Refining a nanobody against PspAA

The target is the PspA-associated protein PspAA from Aciditerrimonas ferrireducens, possibly a single domain of it. Its site combines an acid-rich helical surface with a short stretch of strand and nearby loops. All structures here are computed, and each effect on binding comes from calculation rather than experiment.

Target sequence: MIVRILGEGPYEVPDEEDRALGELDGQLEAAIEAGDQTRLDEVLGALLERVRAQGRALPADDLRPSDLVLPHEGSTVAELRALLAEGATPSGLATEP

Starting nanobody: QVQLQESGGGLVQAGDSLRLSCTTSGSDFSRLVMGWFRQAPGEEREFGASIGVFGWTDYADSVKGRFTISRDNAKNTVYLQMNSLKAEDTAVYYCAARSPSGGNYRTGYDYWGQGTQVTVSS

The two are predicted to dock like this:
Amino acid sequence: MIVRILGEGPYEVPDEEDRALGELDGQLEAAIEAGDQTRLDEVLGALLERVRAQGRALPADDLRPSDLVLPHEGSTVAELRALLAEGATPSGLATEP
Amino acid sequence: QVQLQESGGGLVQAGDSLRLSCTTSGSDFSRLVMGWFRQAPGEEREFGASIGVFGWTDYADSVKGRFTISRDNAKNTVYLQMNSLKAEDTAVYYCAARSPSGGNYRTGYDYWGQGTQVTVSS
């Protein structure tokens, strides 16, 4: 699967990571809904670390559709809610080339 | 609270493609997890596909590789692109919504559309 980290670029992650990444994504989405910045920071950090460790970095100009688009470290609940509310791409966040 | 309206159902031939749409109102769509379920005659409603607020997708094995869920937050709309349709895909298709929580998005849906009929003839 293809996971894009905003401001960093795309990774190809082995399909056996689907369950683990899905669980972390669900926790990330729950933290944002609850307005829990501390939990957001923890889960986002774990999610990004796993993508970088288990994935293979792809060229920045790889245009294949992403299966998941993740925010950068330090993103706030307010910023992410605003980006989602702006009516972005199918992945819910603005994608970079 | 959240109202869901499906559209795009109909009668098609096996092997055809069809795209379902579901529009939402009454809540902030960008904060909803969206799903598609289906119910064949005489069967229980079953999970088809889901999409999280960041775009994480999940599919039932029976539709994986043939169906694609997507969302357009600007239009408050979730889509189900159904390719290579089979007679066994004949069902009423329901759009559903829930708030995010940890775990998987195959269950726990609070809001449901009225359904749209998809009929696939051979």

Numbering runs sequentially along each chain, not by an antibody scheme. Each candidate carries replacements in the nanobody and is compared with the parent, the best design so far.

The first candidate changes F to G at position 54, in CDR2, and predicted affinity is lower. The parent's ring lies against target L28, E29, I32, L84 and L93. Glycine leaves this largely hydrophobic patch uncovered, which may explain why the candidate cannot be placed reliably.

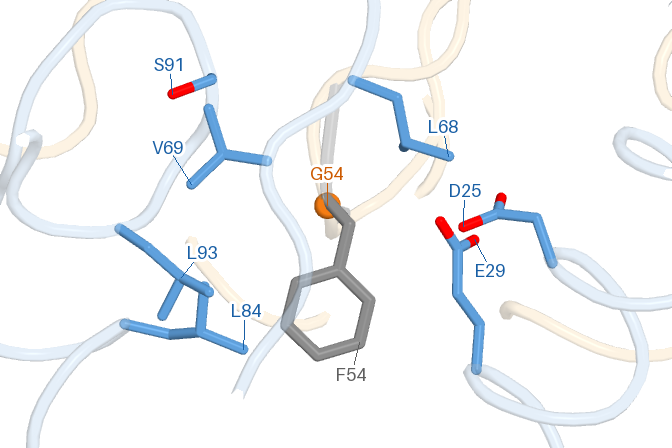
F to G at position 54, overlaid on the parent's pose, with the old side chain gray, the new residue orange and target residues including E29, L84 and L93 blue. In every panel, a dashed line is a polar contact in that particular model; the text follows the consensus of the predictions, so the two can differ.

Changing R to P at position 31, in CDR1, gives a predicted loss. The arginine forms a salt bridge with target E33, though it also lies near the positive target R81. Proline removes the charge and constrains the backbone, and the binding geometry becomes uncertain.

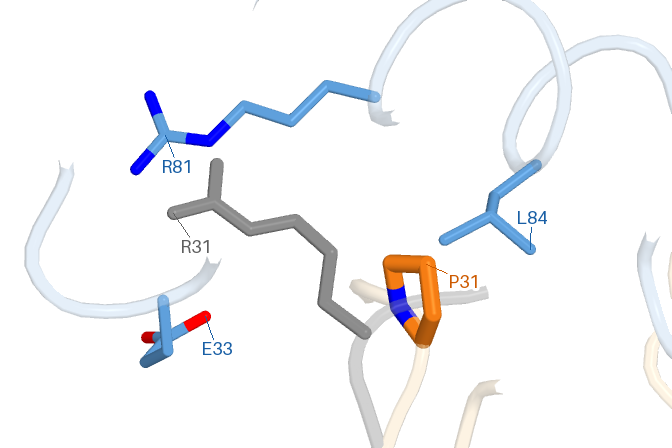
R to P at position 31, overlaid on the parent's pose, with target E33, R81 and L84.

With R to N at position 31, predicted affinity is again lower, and no dependable arrangement emerges. Asparagine is polar but short and neutral. The salt bridge to target E33 seems to be worth more than any relief from repulsion by target R81.

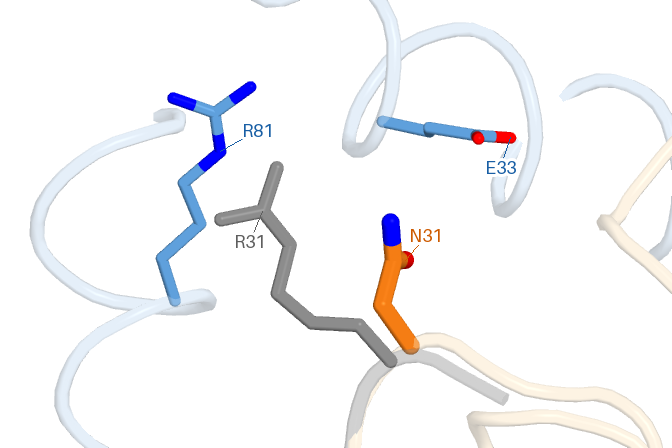
R to N at position 31, with target E33 and R81.

G to L at position 52, in CDR2, brings a large predicted gain. Glycine only grazes target E29, whereas leucine rests against it, probably filling a gap beside the glutamate's nonpolar stem. Nanobody F54 now reaches target D25, and nanobody W56 trades contact with target M1, L21 and D25 for hydrogen bonds to target D18. This candidate becomes the parent.

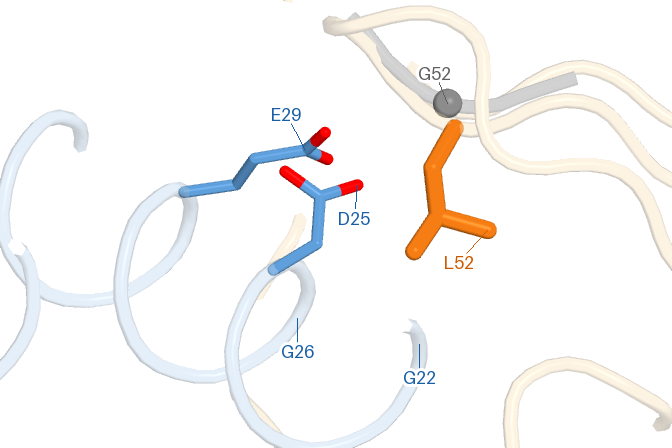
G to L at position 52, with target G22, D25, G26 and E29.

The next candidate pairs V to T at position 53, in CDR2, with G to D at position 102, in CDR3. Predicted affinity is much lower, with no trustworthy placement. The valine touches target E29 and L84, while the glycine skims target G26 and A30. Threonine adds polarity to a nonpolar contact and aspartate brings negative charge toward an acidic helix, so either could be responsible.

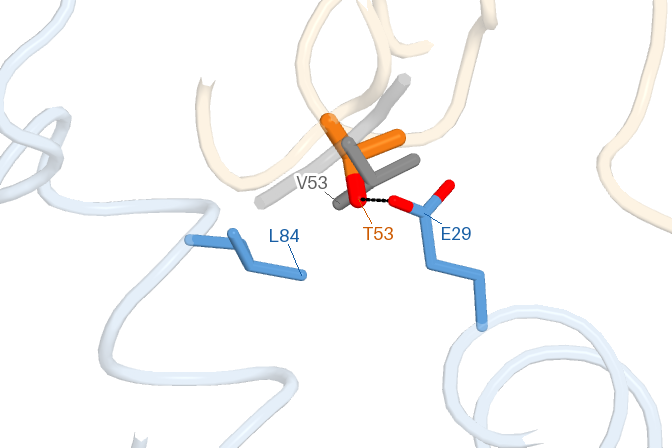
V to T at position 53, with target E29 and L84.

V to L at position 53 raises predicted affinity. Leucine keeps valine's backbone hydrogen bond to target E29 and its contacts with target E29 and L84, so these alone do not explain the gain. It may settle the loop differently: nanobody F54 shifts from target D25 to V69, and framework N73 hydrogen-bonds to the backbone of target L84. The leucine is carried forward.

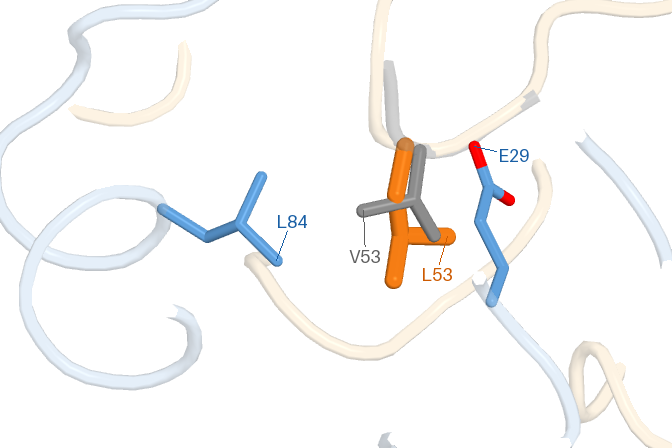
V to L at position 53, with target E29 and L84.

Two CDR3 replacements, Y to R at position 105 and D to Q at position 110, together give a large predicted loss. The tyrosine lies on target G26 and hydrogen-bonds to its backbone, whereas arginine ends up beside the like-charged target R19. The nanobody shifts, and its F54 loses contact with target L28 and V69. Position 110 has no stable target contact with either residue.

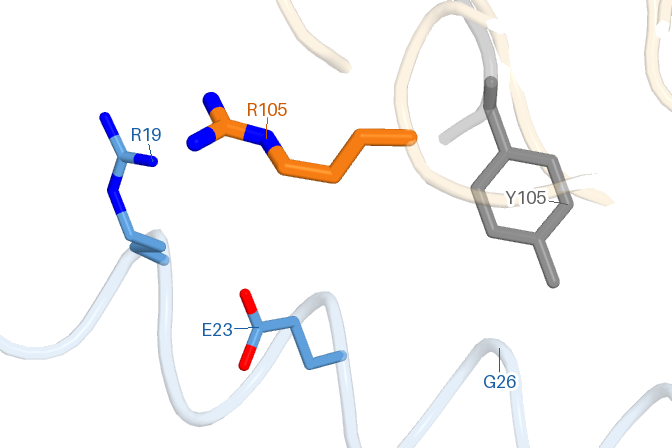
Y to R at position 105, with target R19, E23 and G26.

Predicted affinity falls sharply with R to T at position 31, and the modelled complex is unreliable. In this parent, the arginine both pairs with target E33 and leans against target R81. Threonine probably lacks the charge and reach to stand in for it.

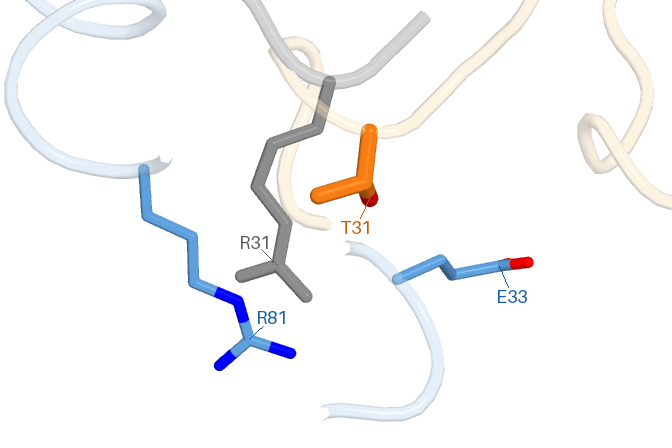
R to T at position 31, with target E33 and R81.

W to H at position 56, in CDR2, leaves predicted affinity essentially unchanged. Like tryptophan, histidine hydrogen-bonds to the side chain and backbone of target D18 and touches target G22, although it loses the close fit against D18. A ring that donates hydrogen bonds may matter more here than bulk. The parent keeps tryptophan.

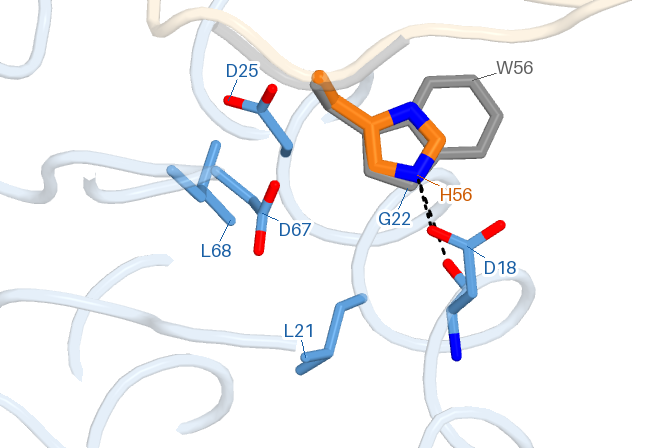
W to H at position 56, with target residues including D18, L21 and G22.

Y to R at position 105, now alone, makes predicted affinity much lower. Arginine again gives up target G26 and lies against target R19, this time also touching target E23. Nanobody F54 loses target L28 and its backbone hydrogen bond with target V69. This replacement is therefore enough for a loss without the change at position 110, plausibly through both repulsion and the missing tyrosine contacts.

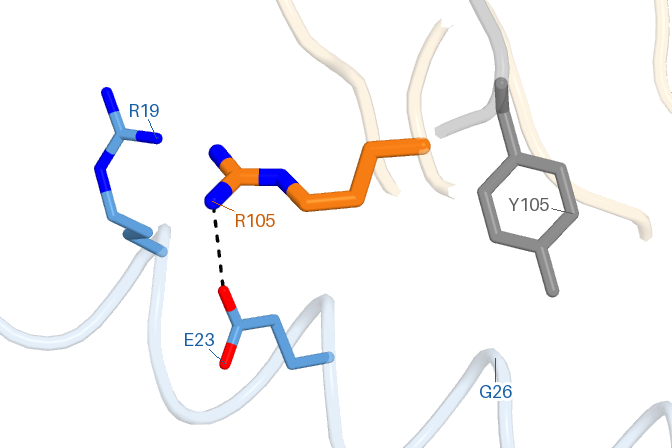
Y to R at position 105, with target R19, E23 and G26.

Combining G to Y at position 55, in CDR2, with S to I at position 101, in CDR3, yields a predicted gain. Both original residues only brush the target. The tyrosine now meets target V69 and hydrogen-bonds to target T89, while the isoleucine covers target A30, E33 and A34. Nanobody S30 takes over from N73 in bonding to the backbone of target L84, and the nanobody's framework R19 reaches target P97. Both larger side chains appear to use vacant surface, but their contributions cannot be separated. Both enter the parent.

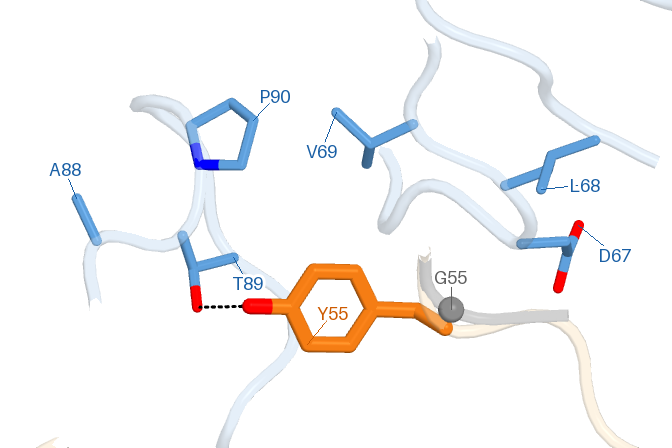
G to Y at position 55, with target residues including V69, T89 and P90.

A large predicted loss follows P to L at position 100, in CDR3. Proline sits against target E29 and E33, while the leucine candidate has no well-defined placement. Proline's compact, rigid ring may hold the loop in a shape that fits this helix.

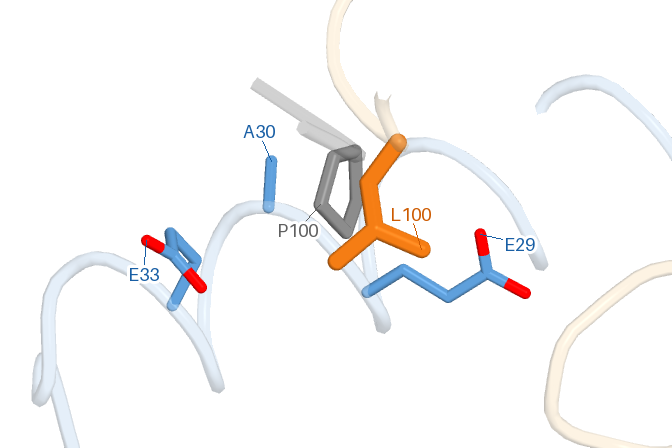
P to L at position 100, with target E29, A30 and E33.

R to Y at position 31 together with P to Y at position 100 lowers predicted affinity greatly. The pair removes both the salt bridge and the proline contact at target E33, and the complex is left uncertain. Each position has already resisted other replacements, so neither can be singled out.

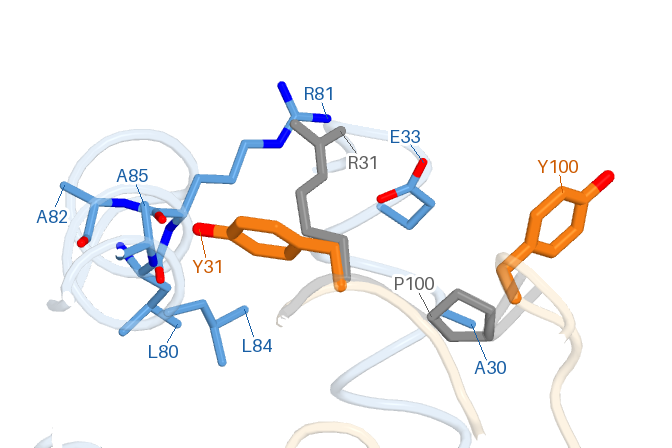
R to Y at position 31 and P to Y at position 100, overlaid on the parent's pose, with target residues including A30, E33 and R81.

For L to N at position 53, the predicted loss is large and no convincing fit is found. Asparagine is close to leucine in size, but its amide is a poor partner for target L84 and the stem of target E29. This suggests that the position needs hydrophobic character.

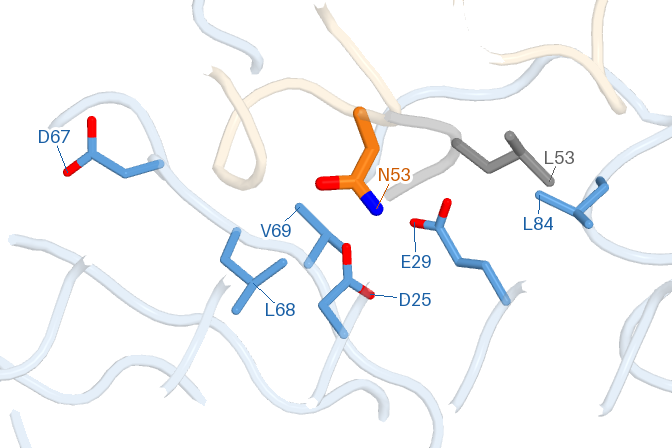
L to N at position 53, overlaid on the parent's pose, with target residues including E29 and L84.

Changing R to W at position 106, in CDR3, leaves predicted affinity far lower, with the placement in doubt. The arginine's only notable interaction is its proximity to the like-charged target R19, so the contacts do not explain the loss. Removing an apparent repulsion does not guarantee a better design.

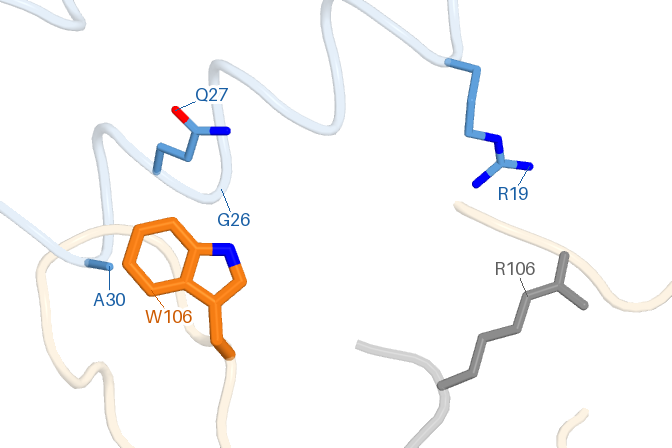
R to W at position 106, overlaid on the parent's pose, with target R19, G26, Q27 and A30.

R to F at position 31 with F to Y at position 54 produces a large predicted loss and no reliable complex. The salt bridge to target E33 is no longer possible, and a hydroxyl is added to a ring enclosed by target L28, I32, V69, P71 and L84. The first change could suffice, so tyrosine's own effect is unknown.

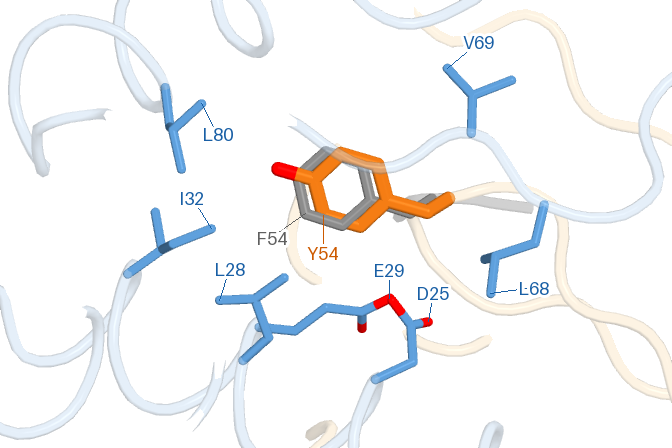
F to Y at position 54, with target residues including L28, I32 and V69.

Predicted affinity is much lower for L to V at position 53 combined with Y to S at position 105, and the geometry is unresolved. Valine reverses an earlier gain beside target E29 and L84, while serine probably cannot cover target G26 as tyrosine does. Both may contribute.

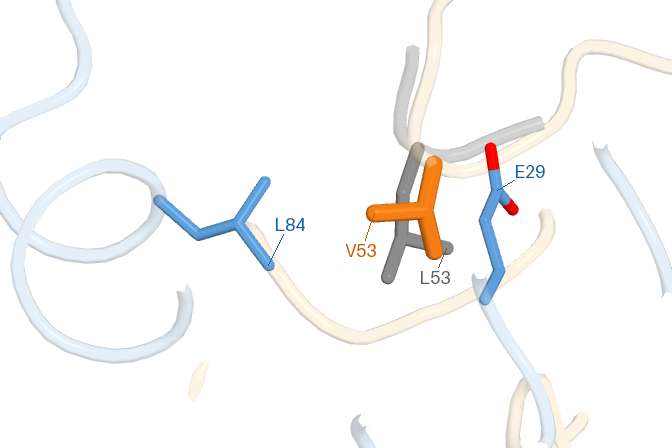
L to V at position 53, overlaid on the parent's pose, with target E29 and L84.

F to Q at position 54 with Y to E at position 105 also gives a large predicted loss, without a dependable fit. Glutamine puts a polar group into the hydrophobic patch around target L28 and I32, and glutamate replaces the ring on target G26 with a negative charge near an acidic surface. Their separate costs are unknown.

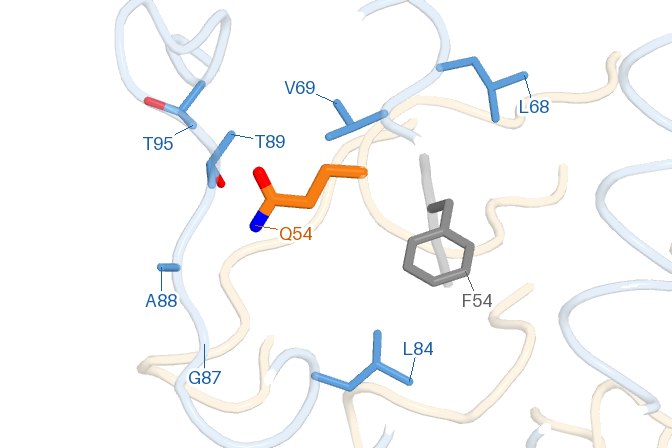
F to Q at position 54, overlaid on the parent's pose, with target residues including L68, V69 and L84.

The best design carries G to L at position 52, V to L at position 53, G to Y at position 55 and S to I at position 101. Its interface is modelled with confidence, and its predicted affinity is much higher than that of the starting nanobody.

Final nanobody: QVQLQESGGGLVQAGDSLRLSCTTSGSDFSRLVMGWFRQAPGEEREFGASILLFYWTDYADSVKGRFTISRDNAKNTVYLQMNSLKAEDTAVYYCAARSPIGGNYRTGYDYWGQGTQVTVSS

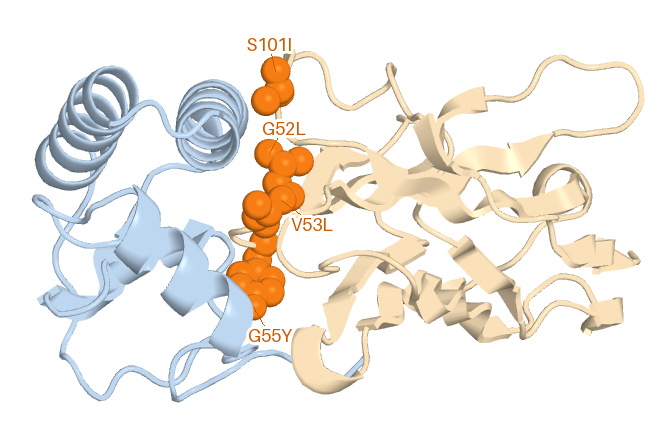
The final complex, with the target pale blue, the nanobody pale orange and side chains that differ from the start shown as orange spheres.

For this target, the predictions favor a hydrophobic CDR2 centered on target E29: leucines at nanobody positions 52 and 53, and phenylalanine at 54 against target L28, I32, V69 and L84. Position 56 accepts either tryptophan or histidine to hydrogen-bond with target D18. Tyrosine at 55 and isoleucine at 101, favored as a pair, extend the interface toward target T89 and A34.

Around this core, the predictions favor keeping nanobody R31 for its salt bridge to target E33, P100 against the helix, Y105 on target G26, and R106 for reasons that remain unclear. They disfavor neutral replacements at 31, a polar side chain at 53, loss of the ring at 54, and arginine at 105 beside target R19.